# Recognition of a HalOD1 domain by a minibinder

The target is a HalOD1 output domain-containing protein from an unclassified Halomarina.

Target sequence: MYAEDQDEFVLRYDVEPGVRISTAVAEATAIASRSAVSDLPPLTEAVDPDALDALSEAVGFGSFSFSYNGYQVTIDGVDAVILTRGDADGGIPG

Starting binder: DNKYLFLYAVKILKRKIEEYEEEDEEIRKRLIAFARALERLAENVQIDEDIIQYFYEWFKKIVSQ

Structure prediction before any mutation:
Amino acid sequence: MYAEDQDEFVLRYDVEPGVRISTAVAEATAIASRSAVSDLPPLTEAVDPDALDALSEAVGFGSFSFSYNGYQVTIDGVDAVILTRGDADGGIPG
Amino acid sequence: DNKYLFLYAVKILKRKIEEYEEEDEEIRKRLIAFARALERLAENVQIDEDIIQYFYEWFKKIVSQ
Repeated sequence: MYAEDQDEFVLRYDVEPGVRISTAVAEATAIASRSAVSDLPPLTEAVDPDALDALSEAVGFGSFSFSYNGYQVTIDGVDAVILTRGDADGGIPG
Repeated sequence: DNKYLFLYAVKILKRKIEEYEEEDEEIRKRLIAFARALERLAENVQIDEDIIQYFYEWFKKIVSQ
């Protein structure tokens, strides 16, 4: 019996106190893709960044995730952004 | 559809939380903030079951008042 295995790990970005989660997501994604933040697609095309920050602050534990720039982005508590390589499609056809 | 029903319940939860007397004001504020954030993120964010269960237990407690 398998526990849920993740796709390919790319990066763990530790979020410093006082840094907004939305900022950390953009910075982590820029590092992972070897891009400037200004070259990334706008985060607002994937999620509302203010709502993302508010969710992280309101929850304070556990994890939540979304797709951005070809990565699966997981917010772990309030202190880490984890990027894995995977498409938004969680299922395999067939 | 569980996600859609949960989002609907979140809207009702916001109204009930404002009326609910809770000893810990911080919990009340967190519940409101969670509901507001979830409304804006609904289709784009996957939330761990542990988080959903935590807020769902509070929702049940508040609604049964």

The target's site runs from A46 to F66: a helical face bearing A51, L55 and A58, a loop from V59 to G62, and a strand beginning at S63. All structures here are computed, so every effect on binding is a prediction rather than a measurement. Each trial mutates the running best, initially the starting binder, and is compared with it.

## 1. Positions 51, 54 and 55

Helix 3 takes three mutations: I to A at position 51, Y to S at 54 and F to V at 55. The old residues pack against the target's V59–S63 stretch. The modelled interface improves, and all three are retained. S54 now hydrogen-bonds to the target backbone at A58, G60 and F61, while binder R30 loses its backbone bonds. Together, the smaller side chains may let the helix approach the loop more closely.

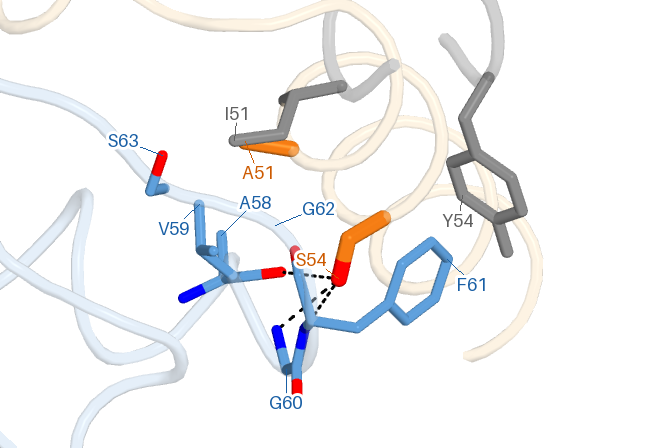
I to A at 51 and Y to S at 54 beside target A58–S63, with old side chains gray, new ones orange and target residues blue. In every panel, a dashed line is a polar contact in that particular model; the discussion ignores those that don't recur across predictions.

## 2. Position 34

F to L at position 34 replaces a helix 2 ring resting on target A54 and A58. The mutation is predicted to be beneficial and is kept. L34 touches only A58, and binder I47 gains target L55, but other packing is lost, leaving the advantage unexplained.

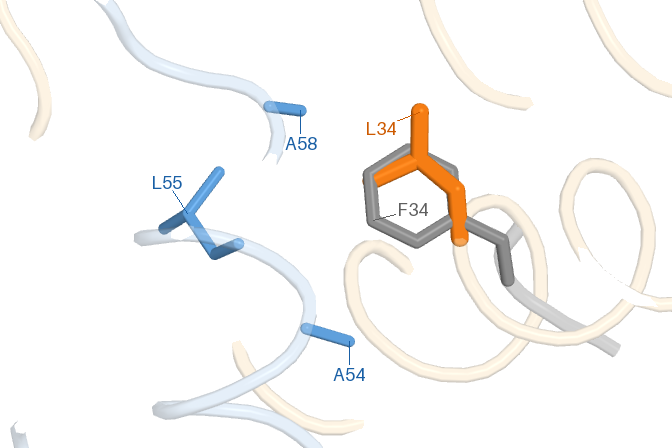
F to L at 34 near target A54, L55 and A58.

## 3. Positions 47 and 54

I to V at position 47 accompanies S to T at 54. The loop residue I47 packs on target L55 and F64, and S54 bonds to the target loop. The variant is far inferior by the score, with no reliable binding pose. Shortening I47 may leave a cavity, or threonine's methyl may crowd the loop.

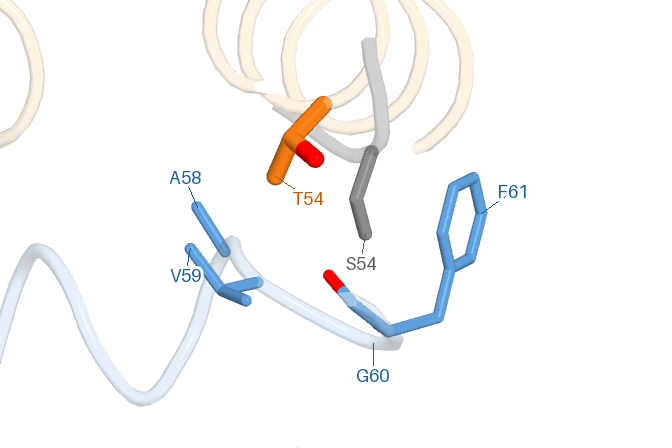
S to T at 54, overlaid on the earlier pose, with target A58–F61.

## 4. Positions 18 and 58

The mutations are E to A at position 18, which has no lasting target contact, and W to Y at 58, which touches target A58. Predicted affinity is higher, and both carry forward. Y58 reaches target E57 as well, and binder S54 regains its bond to target A58. Tyrosine's hydroxyl may suit the acidic neighbor, though its effect is not isolated.

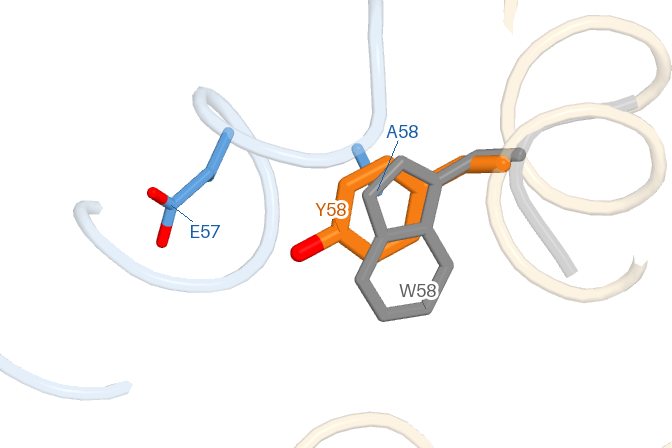
W to Y at 58 beside target E57 and A58.

## 5. Position 41

L to E at position 41 alters a helix 2 residue lying on target A51 and L55. This is predicted to destabilize the complex severely, and no convincing pose emerges. Burying a carboxylate against a nonpolar patch probably costs hydration without offering a partner.

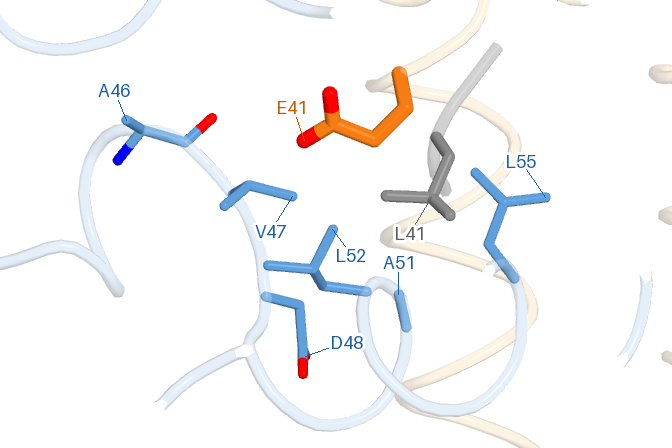
L to E at 41 among target V47, D48, A51, L52 and L55.

## 6. Positions 41 and 57

L to Y at position 41, the same contact with target A51 and L55, joins E to L at 57, which has no persistent contact. The modelled interface deteriorates sharply. L57 picks up target F61, but Y41 trades the helical patch for target V47, suggesting that the ring fits poorly in leucine's place.

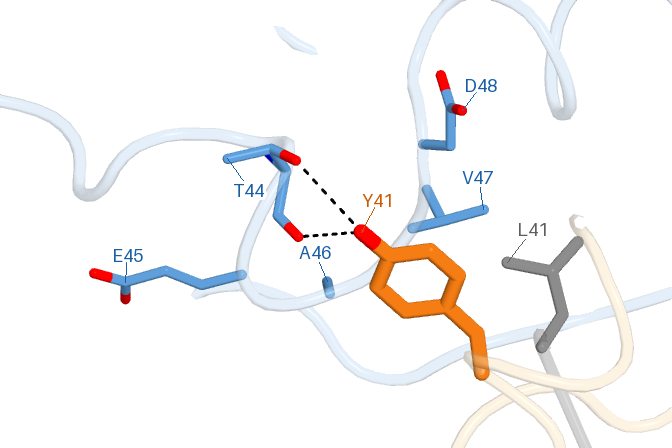
L to Y at 41, with the old binder overlaid on the new pose, near target T44–D48.

## 7. Positions 6 and 7

Helix 1 receives F to L at position 6 and L to A at 7. Only F6 touches the target, at L55. The pair is superior by the score and enters the running best. Neither new residue makes steady contact, but binder L38 gains target L55, and binder L41 gains target V47 and L52. Less bulk may let helix 2 settle better.

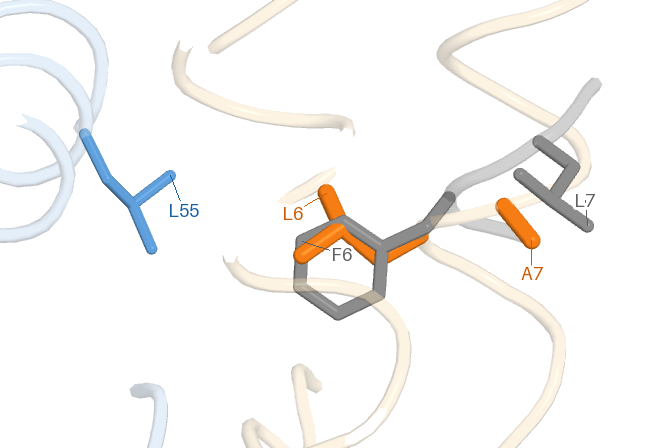
F to L at 6 and L to A at 7, with target L55.

## 8. Position 44

N to T at position 44 changes a loop residue hydrogen-bonded to the backbone of target A46. The mutation is predicted to be neutral and is not adopted. T44 merely grazes the target, so that bond probably contributes little.

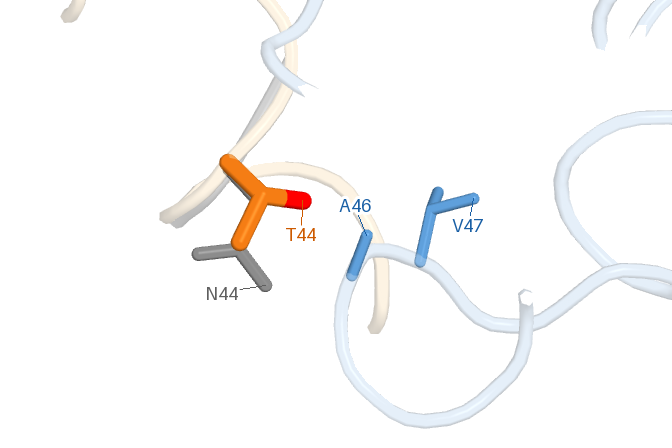
N to T at 44 beside target A46 and V47.

## 9. Positions 57 and 58

E to I at position 57 is paired with Y to W at 58. Binder E57 brushes target F61, while Y58 packs on target E57 and A58 and hydrogen-bonds to the former. Predicted affinity is much lower. I57 packs on target F61, but W58 keeps only A58, and binder S54 shifts a backbone bond from target A58 to F61. Losing the hydroxyl may contribute.

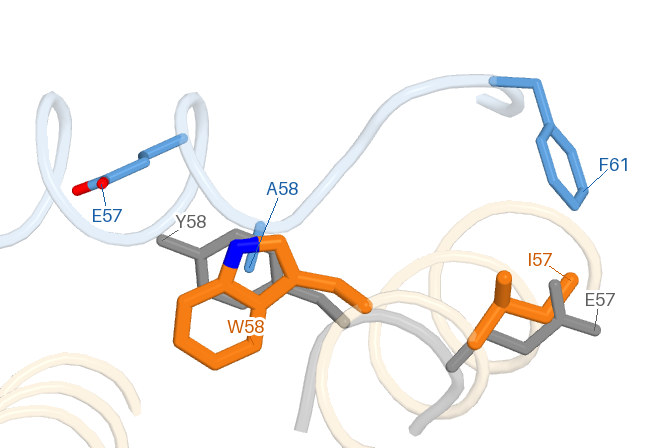
Y to W at 58 and E to I at 57, with target E57, A58 and F61.

## 10. Positions 53 and 58

Q to R at position 53, which lies on target F61, comes with Y to W at 58, the partner of target E57. The pair is predicted to be strongly deleterious. R53 retains F61, while W58 again loses target E57 and the S54 bond shifts as before. This repetition implicates tryptophan, although it is never tested alone.

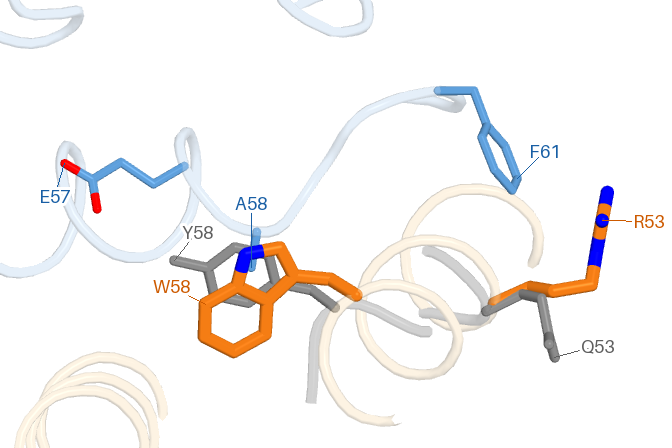
Y to W at 58 and Q to R at 53, with target E57, A58 and F61.

## 11. Positions 51 and 54

A to L at position 51 and S to H at 54 replace residues touching target V59, G62 and S63, and A58–F61, respectively. The variant is greatly inferior by the score and has no dependable pose. Added bulk probably disrupts the close fit, although the starting binder accommodates large residues here with different contacts.

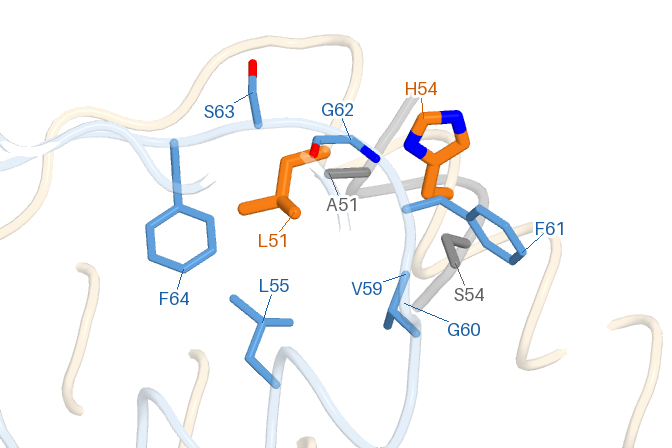
S to H at 54 and A to L at 51, with target L55 and V59–F64.

## 12. Positions 37 and 40

Helix 2 takes A to V at position 37, facing target A51, and R to F at 40, salt-bridged to target D48. Predicted affinity is far lower, and the placement becomes uncertain. Phenylalanine cannot form the ion pair, and valine may crowd the opposing helix; either could be responsible.

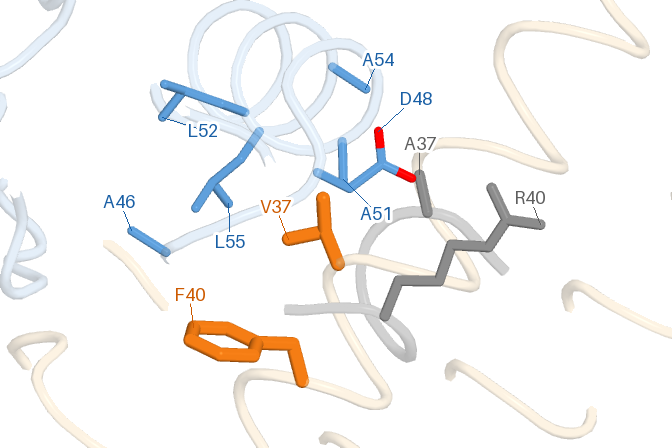
A to V at 37 and R to F at 40, with target D48, A51 and L55.

## 13. Position 51

A to R at position 51 replaces the methyl group against target V59, G62 and S63. The model loses any trustworthy pose and is far inferior by the score. A long, charged side chain likely finds neither room nor a countercharge there.

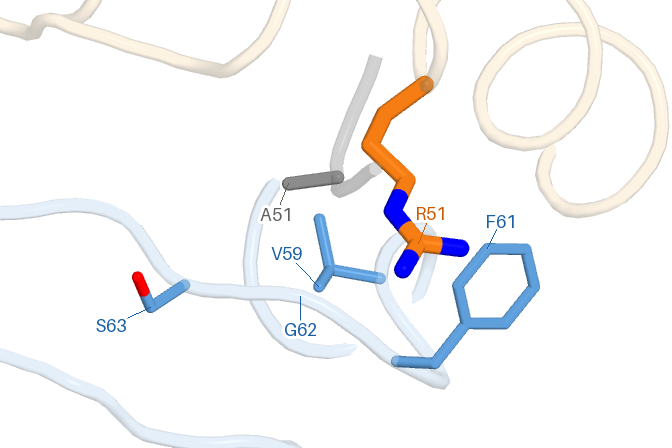
A to R at 51, overlaid on the earlier pose, with target V59, F61, G62 and S63.

## 14. Positions 45 and 54

V to P at position 45 changes a loop residue packed on target F64 and F66, while S to E at 54 changes the partner of target A58 and G60. The pair is predicted to destabilize the complex greatly, leaving no credible pose. Proline may distort the segment that pairs with the target strand, and glutamate cannot replace serine as a hydrogen-bond donor.

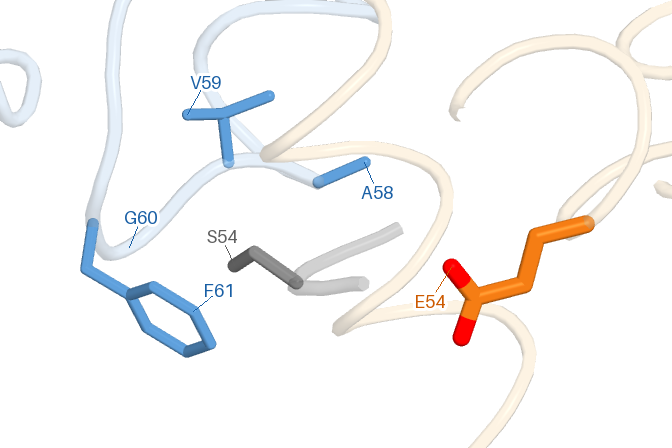
S to E at 54, overlaid on the earlier pose, with target A58–F61.

## 15. Positions 50 and 52

Helix 3 receives D to E at position 50, which touches target F61, and I to A at 52, which lacks steady contact. The modelled interface improves, and both are kept. E50 still meets F61, and binder I47 recovers target L55, while other contacts lapse. The contacts give no clear explanation, though both new residues generally favor helices.

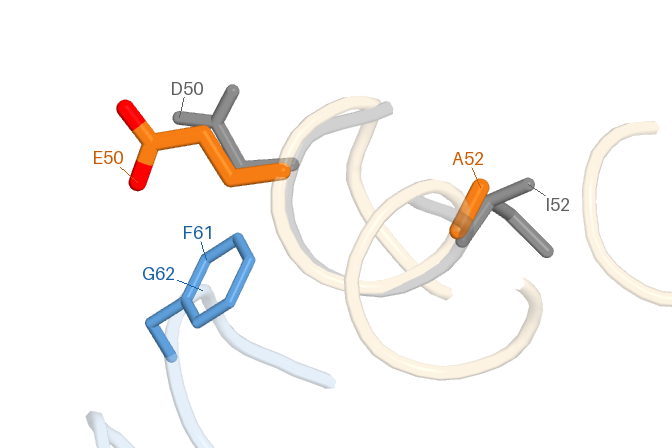
D to E at 50 and I to A at 52 near target F61 and G62.

## 16. Positions 34 and 44

L to M at position 34 and N to D at 44 alter residues now only skimming the target, near A54 and A46 respectively. The pair is predicted to be highly deleterious. M34 packs on target A54, but binder L41 loses target L52 and binder I47 loses target L55. Aspartate's charge near target D48 might contribute, but the cause is unresolved.

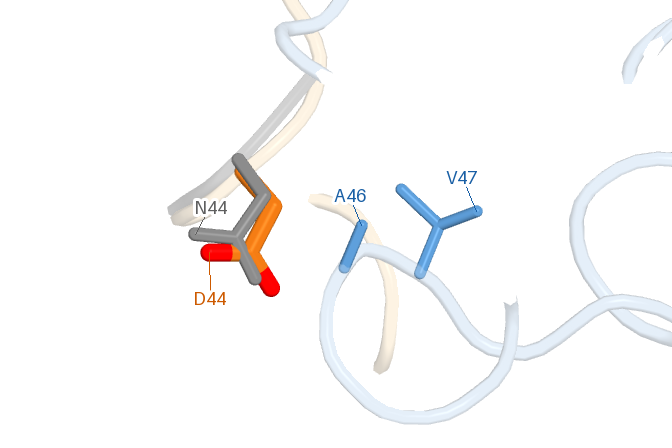
N to D at 44 beside target A46 and V47.

## What the predictions favor

The overall best comes from trial 15. It combines the mutations of trials 1, 2, 4, 7 and 15, has a confidently modelled interface, and is far superior to the start by the score.

Final binder: DNKYLLAYAVKILKRKIAEYEEEDEEIRKRLIALARALERLAENVQIDEEAAQSVYEYFKKIVSQ

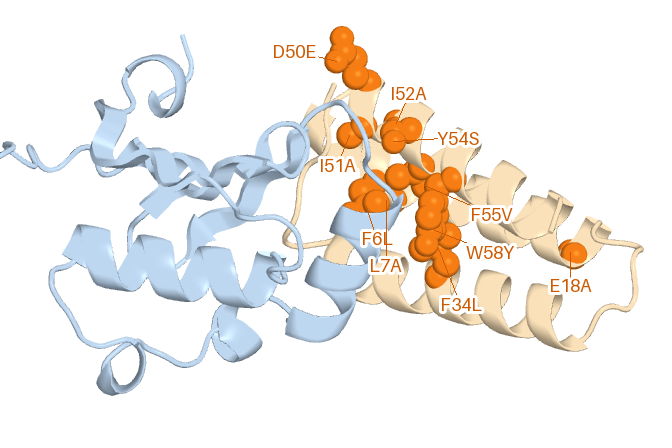
The final complex, with the target pale blue, the binder pale orange and side chains differing from the start as orange spheres.

The predictions favor aliphatic binder residues against the target's nonpolar face: A37, L38 and L41 over the helix, and V45 and I47 over the strand's phenylalanines. Binder Q46 and D48 pair through their backbones with target S65 and S63, and binder R40 supplies a countercharge to target D48.

At the target loop, they favor a small residue at binder position 51 and serine at 54 for backbone hydrogen bonds. Binder E50, Q53 and E57 flank target F61, and Y58 lies against target E57 and A58.

The clearest things to avoid are charges at binder positions 41 and 51. On the evidence of paired mutations, the predictions also disfavor an aromatic ring at 41, anything larger than serine at 54, and tryptophan at 58.